Redesigning a minibinder for a bacterial FAD:protein FMN transferase

The target is a bacterial FAD:protein FMN transferase, or possibly one domain of it, and the binder is a 94-residue miniprotein. Every structure and binding change described here is a computational prediction, not an experimental observation.

Target sequence: MTEPPQETCFVNSNCSSFDGMKRFSHEAMATTFEVIIVHEDERYASQAAVAAFDEVDRLERELSRFIENSDVARINSQPANQPLQLGLDTFECLKIAVRMYGQTNGAFDITIGSLLKCWRNDDGSPREPSPKEIDLARLHTGTNLLQLDEAEHTVKLSAPVQIDLGGIGKGYAVDCVAELLRDWSIDVALISGGYSSVLALDAPVARASRPRIEQGRDGLATARMASPQKGWPLTMTNPAGSKEVLARPFLKKAALSGSGVQKGGHIIDPRTIKPVGGRLAAWSSAPDAATADALSTAFMIMGLDEIRQYCSTHPNTLAMVILDKQDESKPQETILRFGAWEKLID

Starting design: MKEKLEKLFLSLTKEEIKEMLDALEEGMYNIEFFIEENIKKRFKLTEEEFEEVKDYLFNNPVYFGGGDSPNSFIGMSPPLVLKFMLKDAYEEKQ

Backbone model:
Amino acid sequence: MTEPPQETCFVNSNCSSFDGMKRFSHEAMATTFEVIIVHEDERYASQAAVAAFDEVDRLERELSRFIENSDVARINSQPANQPLQLGLDTFECLKIAVRMYGQTNGAFDITIGSLLKCWRNDDGSPREPSPKEIDLARLHTGTNLLQLDEAEHTVKLSAPVQIDLGGIGKGYAVDCVAELLRDWSIDVALISGGYSSVLALDAPVARASRPRIEQGRDGLATARMASPQKGWPLTMTNPAGSKEVLARPFLKKAALSGSGVQKGGHIIDPRTIKPVGGRLAAWSSAPDAATADALSTAFMIMGLDEIRQYCSTHPNTLAMVILDKQDESKPQETILRFGAWEKLID
Amino acid sequence: MKEKLEKLFLSLTKEEIKEMLDALEEGMYNIEFFIEENIKKRFKLTEEEFEEVKDYLFNNPVYFGGGDSPNSFIGMSPPLVLKFMLKDAYEEKQ
């Protein structure tokens, strides 16, 4: 019995369905960046991954507050009312930060560096600031202290600030990788910046097990049995000690990010200048990774009504939060979801 | 359980692993059916053994970056985990 020649790849009979999906990793920004690329040309995909990781390294040098002469370090040394020329990526990060500051009513605020130092020792342990320290930090807190000039790509400060891009830096780098991959005509990929920030491009299509070749207008085979494209299959896990799986979303053309309370620390609300509690973790989904990162940070602070309102006015935004227990009469942890999660979890 | 699944996959020939990878690509969005047909039935697992496999796959996430991080929020779900386990088994065979 003979089978049709199409069962074996005519041009390359050693081609297999095993090909096309490759995973690459790189250490940068104090974490591991990973890309999963689906592409028929393995060498091309490898070259794209190298180019992407070189871009992440470049971004780290520009955006890290700990690197001498980085743009962030320059901003943190800038006197008030003196314009400072920025690189394009730093300027774009600041534009996103200003937008997220406005959209979250100040809950996301990159200028919280002075507040963090008020409430935490250098080793990360808690401290209690004096009222004078708090008053001084308040004068140097507010993303509204930044005045951006689009035409010149400059920033001018109404007062000195300490910028911390920890809430958007990885997401921005993930977004830059996505743009680079698209420039290389790679449309099916998954990009992660550490364990808490992921962006999915297009998702792999489930392959039909024996496509019947039908000649259409363009001569292309049509696989009527292919499953609908759902997305990249991910898990969301409780970062608190249980590590339980909370959801298994399928992510496509969207980002997913998470934030939580670090050991021994607390979250500072830049709007009140005081610690806020009751929130163990938050996730956000948004169209881009920088936005998702910023929102997951803000959702640790924003009231539940604020989160609900945000998601109702931004239909491509999803939120999930874990509330700390209030007393012994309540469930250990309460999980709340906002937005159309059924689009990701079905 | 991870080691048990790895041993099961390594008991397959390279050709059988390729067949399972093809089936996984087809069943990526219907993963419970894939696991029943290609793991439970193929390896003739008892109901108890199969429940242990399911518990492992659905309740033990694999995080990006290759490790268990105390601050991990997002990981791979079973279709991706199985994909890379099978690819690793394929590469390990001579």

The binder lays a long loop and a short strand across the target's strands and loops. Its residues 73 to 77 make backbone hydrogen bonds with target Tyr195, Pro233, Thr235 and Thr237, while its Phe64 and Ile74 rest against target Val198 and Leu234. On the flanks, the binder's second helix reaches target Arg207, and its fifth lies along target Phe18, Met21 and Pro233. This design is the current lead until a mutant outranks it.

1. F73I/S77N. Binder Phe73 packs against target Pro239, Trp283 and the stretch from Gly258 to Gly260, and Ser77 pairs its backbone with target Pro233. The mutant ranks worse. Asn77 adds contacts, but Ile73 loses target Ser196, Gly260 and the backbone bond to Tyr195. A branched side chain may fill this site less well than a flat ring, though either mutation could be responsible.

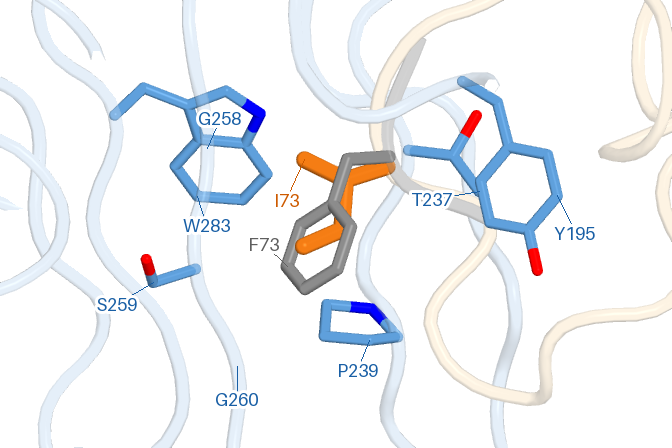
F73I near target Tyr195, Pro239 and Trp283, with the old side chain gray, the new one orange and target residues blue. Each close-up shows one of several predicted models, with close polar atoms joined by dashes; the text goes by what most predictions agree on, which may be fewer bonds.

2. N59M/I74W. Binder Asn59 only grazes target Arg248, whereas Ile74 nestles among target Val198, Leu234 and Leu256. The pair is predicted to be strongly deleterious, and no reliable pose emerges. With Asn59 so peripheral, the likelier cause is an indole too large for the isoleucine's space.

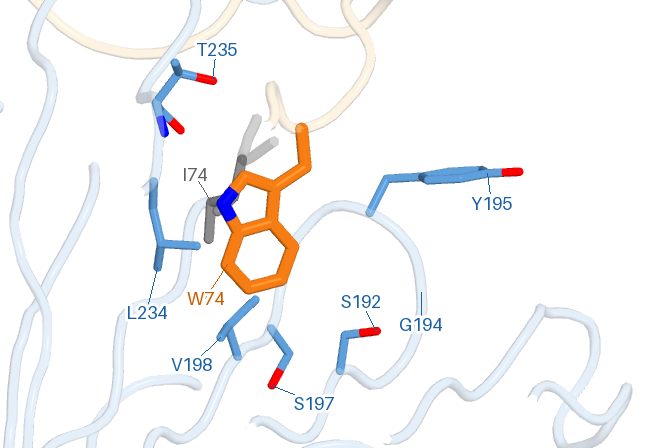
I74W laid onto the earlier design's pose, near target Tyr195, Val198 and Leu234.

3. S69K/S77G. Binder Ser69 touches target Tyr195 and bonds through its backbone to Lys243, while Ser77 sits against target Pro233 and Leu234. This mutant ranks better and becomes the current lead. Lys69 hardly meets the target, and Gly77 keeps only the backbone pairing with Pro233. The contacts don't explain the gain, though glycine may let the chain leave the strand with less strain.

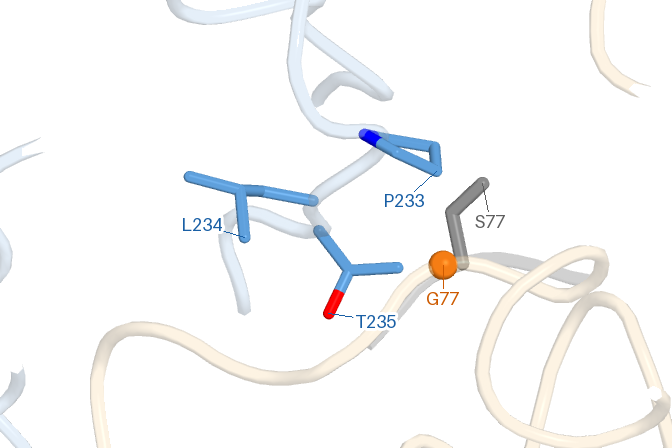
S77G beside target Pro233, Leu234 and Thr235.

4. F58I/I74M. Binder Phe58 leans on target Arg248, and Ile74 contacts target Val198 and Leu256. The change is computed to be highly unfavorable, leaving no dependable pose. Methionine is hydrophobic but lacks the β-branching that suits a strand, so shape may matter at 74. Losing the ring at 58 could also be the cause.

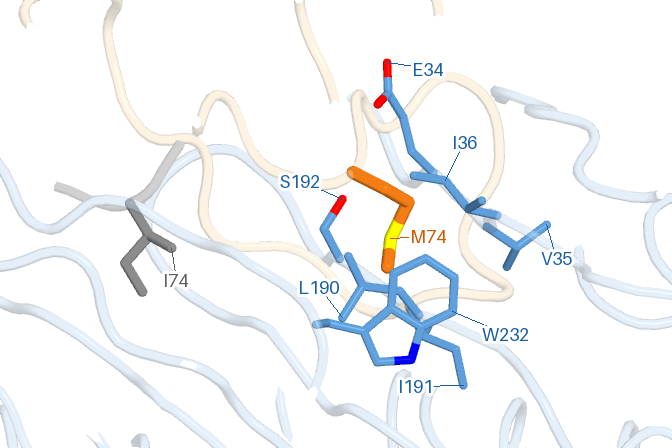
I74M laid onto the earlier design's pose, near target Ile36, Leu190 and Trp232.

5. G75I/P79L. Binder Gly75 hydrogen-bonds to target Thr235, and Pro79 rests on target Pro233. The mutant ranks far worse. Ile75 presses on target Thr235 and Thr237, Leu79 reaches target Phe18, and the binder shifts, pulling its Pro61 and Tyr63 off target Val245 and Thr237. Bulk at 75 plausibly wedges the partners apart.

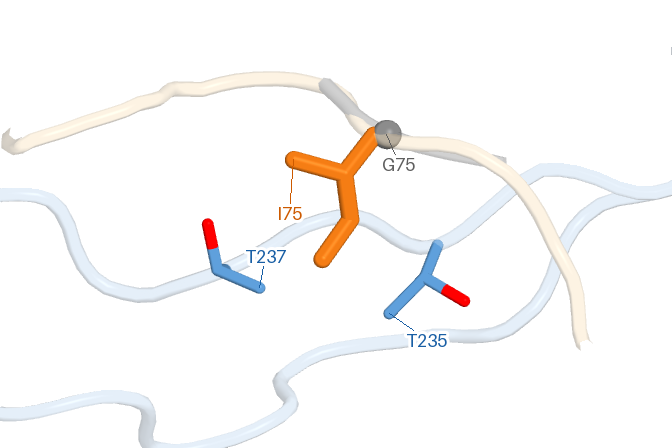
G75I beside target Thr235 and Thr237.

6. E25N/F64M. Binder Glu25 packs and pairs its backbone with target Arg207, and Phe64 covers target Leu190, Ser192, Val198 and Leu234. The result is predicted to be neutral, and the lead stays. Asn25 trades Arg207 for target Asp19, and Met64 keeps just Leu190 and Ser192. Unless the effects cancel, both positions have some latitude.

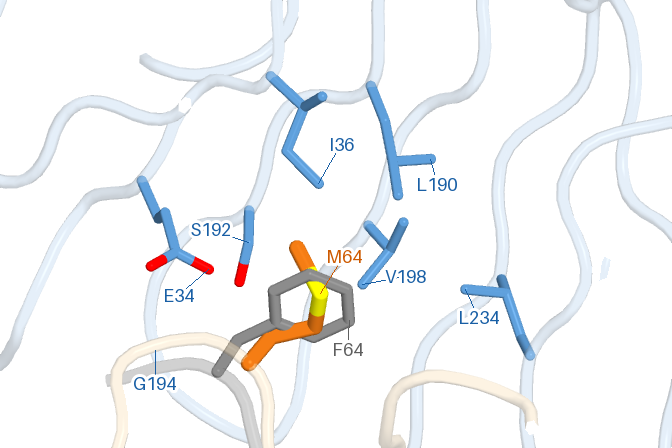
F64M near target Leu190, Ser192, Val198 and Leu234.

7. F58R/G65Y. Binder Phe58 lies against target Arg248, while Gly65 brushes target Thr32 and Glu34. The mutant ranks far worse and has no trustworthy pose. Arg58 would bring a positive charge up to another, and tyrosine may not fit where the loop hugs the target. Either could suffice.

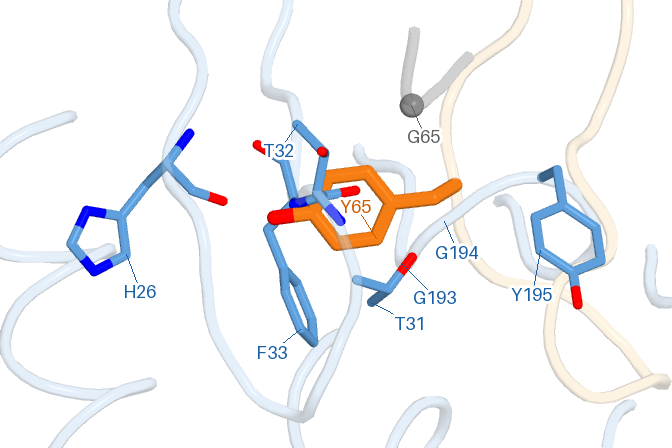
G65Y laid onto the earlier design's pose, near target Thr32, Phe33 and Tyr195.

8. E26F/P61I. Binder Glu26 touches target Arg207 and forms a salt bridge with Arg212, and Pro61 contacts target Thr237 and Val245. The computed effect is unfavorable. Phe26 spreads over target residues 207 to 209 without the salt bridge, while Ile61 swaps Val245 for Lys243. The cost may lie in the lost charge pair or in a loop no longer stiffened by proline.

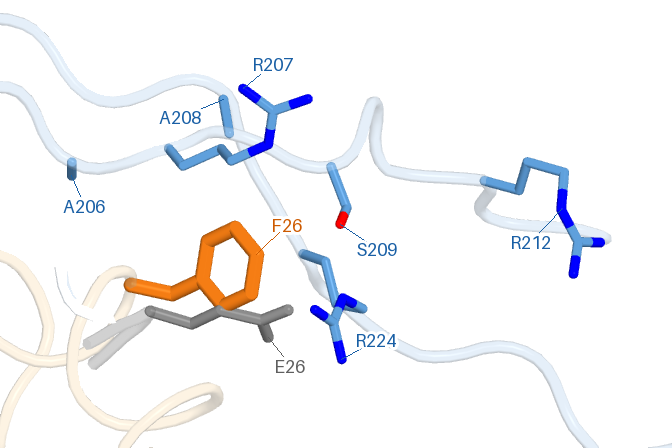
E26F near target Arg207, Ser209 and Arg212.

9. F58S/F64H. Binder Phe58 meets target Arg248, and Phe64 lies over target Leu190, Val198 and Leu234. Together these mutations are predicted to be severely deleterious, with no credible pose. Histidine is polar for a patch that tolerated methionine. Every replacement of Phe58 so far has also left the pose unresolved, though always alongside another suspect.

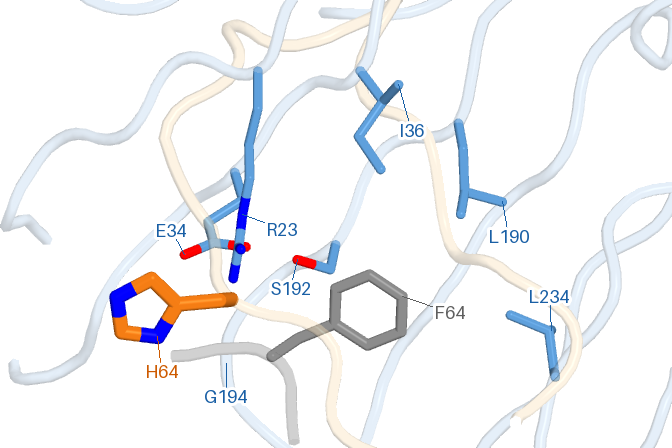
F64H laid onto the earlier design's pose, near target Glu34, Leu190 and Leu234.

10. L80S/K87D. Binder Leu80 packs against target Trp232 and Pro233, and Lys87 donates a hydrogen bond to the backbone of target Met21. The mutant ranks much worse. Neither new residue keeps a stable contact, and binder Lys83 loses its salt bridge to target Asp19. Serine probably leaves a hydrophobic patch uncovered, and an added acid may sit poorly near Asp19.

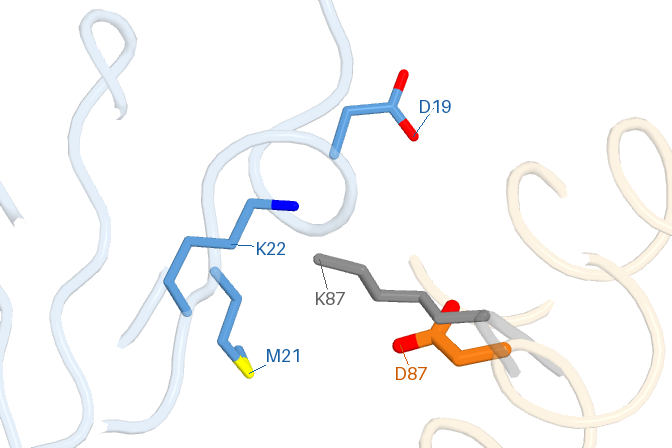
K87D near target Asp19, Met21 and Lys22.

11. S72G/P79E. Binder Ser72 touches target Tyr195, and Pro79 sits on target Pro233. The pair is computed to be favorable and joins Lys69 and Gly77 in the lead. Gly72 makes only glancing contact, Glu79 still packs on Pro233, and binder Tyr63 now reaches Tyr195. Glycine may help the loop settle, and glutamate suits the start of a helix, but their contributions cannot be separated.

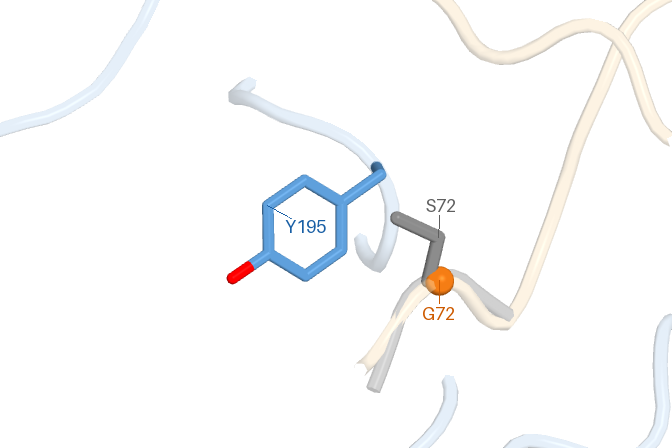
S72G beside target Tyr195.

12. E25W/L80V. Binder Glu25 now forms a salt bridge with target Arg207, though it also lies near target Asp19, and Leu80 contacts target Met21, Trp232 and Pro233. This mutant ranks worse. Trp25 exchanges the salt bridge for packing on target Ser17 and Ala206, and Val80 falls short of Met21. Since a mutant with Asn25 was tolerated, suspicion leans toward valine, which is shorter and less suited to a helix.

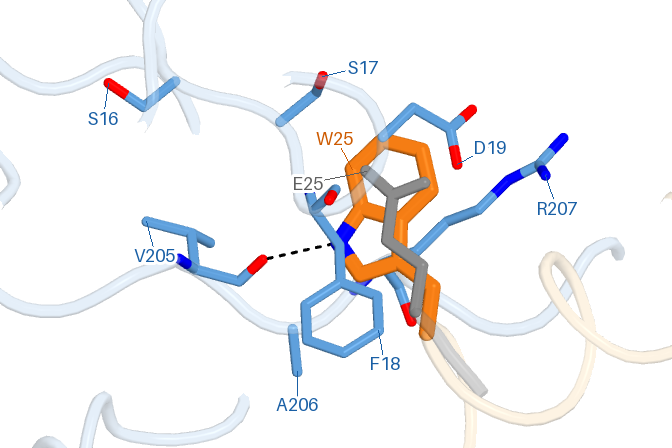
E25W near target Ser17, Asp19, Ala206 and Arg207.

13. G75A/K87Q. Binder Gly75 pairs with target Thr235, and Lys87 bonds to the backbone of target Met21. The mutations are predicted to be beneficial, and both enter the lead. Ala75 preserves the backbone pairing, while Gln87 gives up its hydrogen bond and only skims target Phe18 and Lys22. A methyl group may steady the strand without crowding it, but the contacts offer no clear explanation.

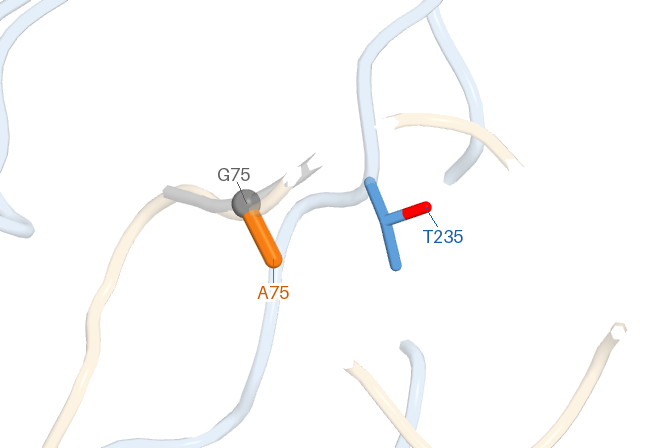
G75A beside target Thr235.

14. A75N/F84Y. Binder Ala75 pairs with target Thr235, and Phe84 packs against target Met21, Arg23 and Ile36. The mutant ranks far worse. Tyr84 keeps the same neighbors and Asn75 even adds a hydrogen bond to target Thr237, while binder Glu25 leaves target Ser16 and Ser17. Like isoleucine, asparagine may be too big for position 75, although burying the tyrosine hydroxyl could also be costly.

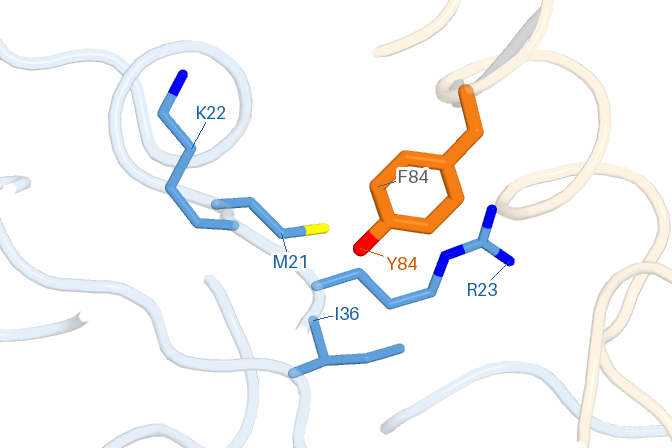
F84Y among target Met21, Lys22, Arg23 and Ile36.

15. E26F/G72D. Binder Glu26 rests on target Arg207, and Gly72 bonds through its backbone to target Thr237. The change is computed to be unfavorable. Asp72 gains a salt bridge with target Lys243, but the pose shifts, placing Phe26 against target Met21, Trp232 and Pro233 and breaking the salt bridge from binder Lys18 to target Asp19. The aromatic may be drawing the helix toward a different patch.

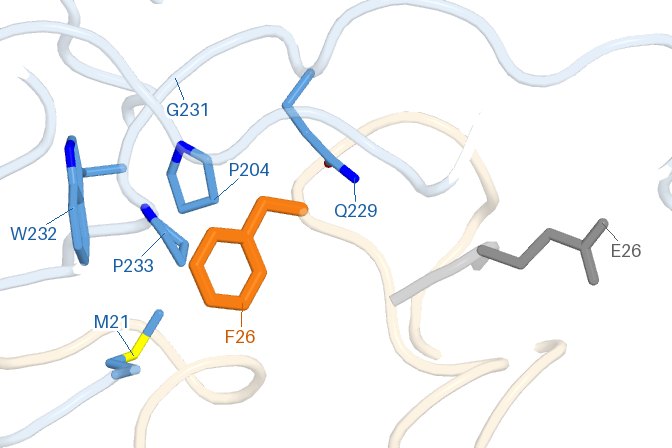
E26F near target Met21, Trp232 and Pro233, with the old binder laid onto the new pose.

The best design overall is mutant 13, which carries S69K/S72G/G75A/S77G/P79E/K87Q. It ranks far better than the start, and its interface is predicted with confidence.

Final design: MKEKLEKLFLSLTKEEIKEMLDALEEGMYNIEFFIEENIKKRFKLTEEEFEEVKDYLFNNPVYFGGGDKPNGFIAMGPELVLKFMLQDAYEEKQ

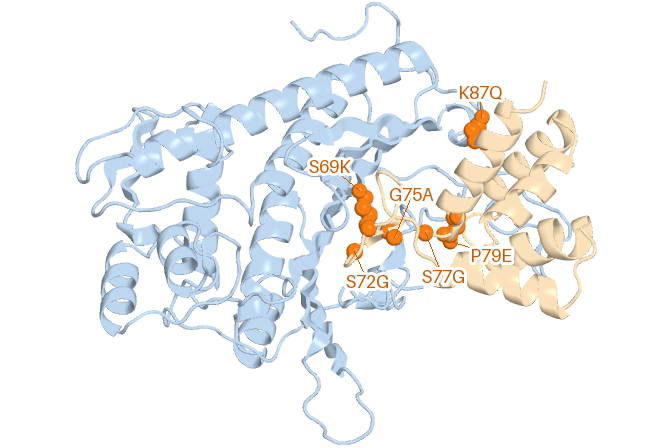
The final complex, with the target pale blue, the binder pale orange and side chains that differ from the start shown as orange spheres.

So what does this target want? Mutations came in pairs, so each preference is an inference. The predictions favor a binder whose residues 73 to 77 keep their backbone bonds to target Tyr195, Pro233, Thr235 and Thr237. Along that stretch they favor a flat aromatic at 73 against target Trp283 and isoleucine at 74 against target Val198 and Leu234. The surrounding side chains do best small: glycine at 72 and 77, and alanine at 75.

Around this core, the predictions favor a hydrophobic residue at binder position 64, leucine at 80 over target Trp232 and Pro233, and keeping Phe58, Gly65 and Phe84. Polar residues suit the binder's edges, with glutamate at 25 and 26 near target Arg207, and Lys69, Glu79 and Gln87 accommodated. They disfavor anything larger than alanine at 75, tryptophan or methionine at 74, a shorter side chain at 80, and aromatics at 25 or 26. Extra contacts alone are a poor guide, since several mutants gain them and still rank worse.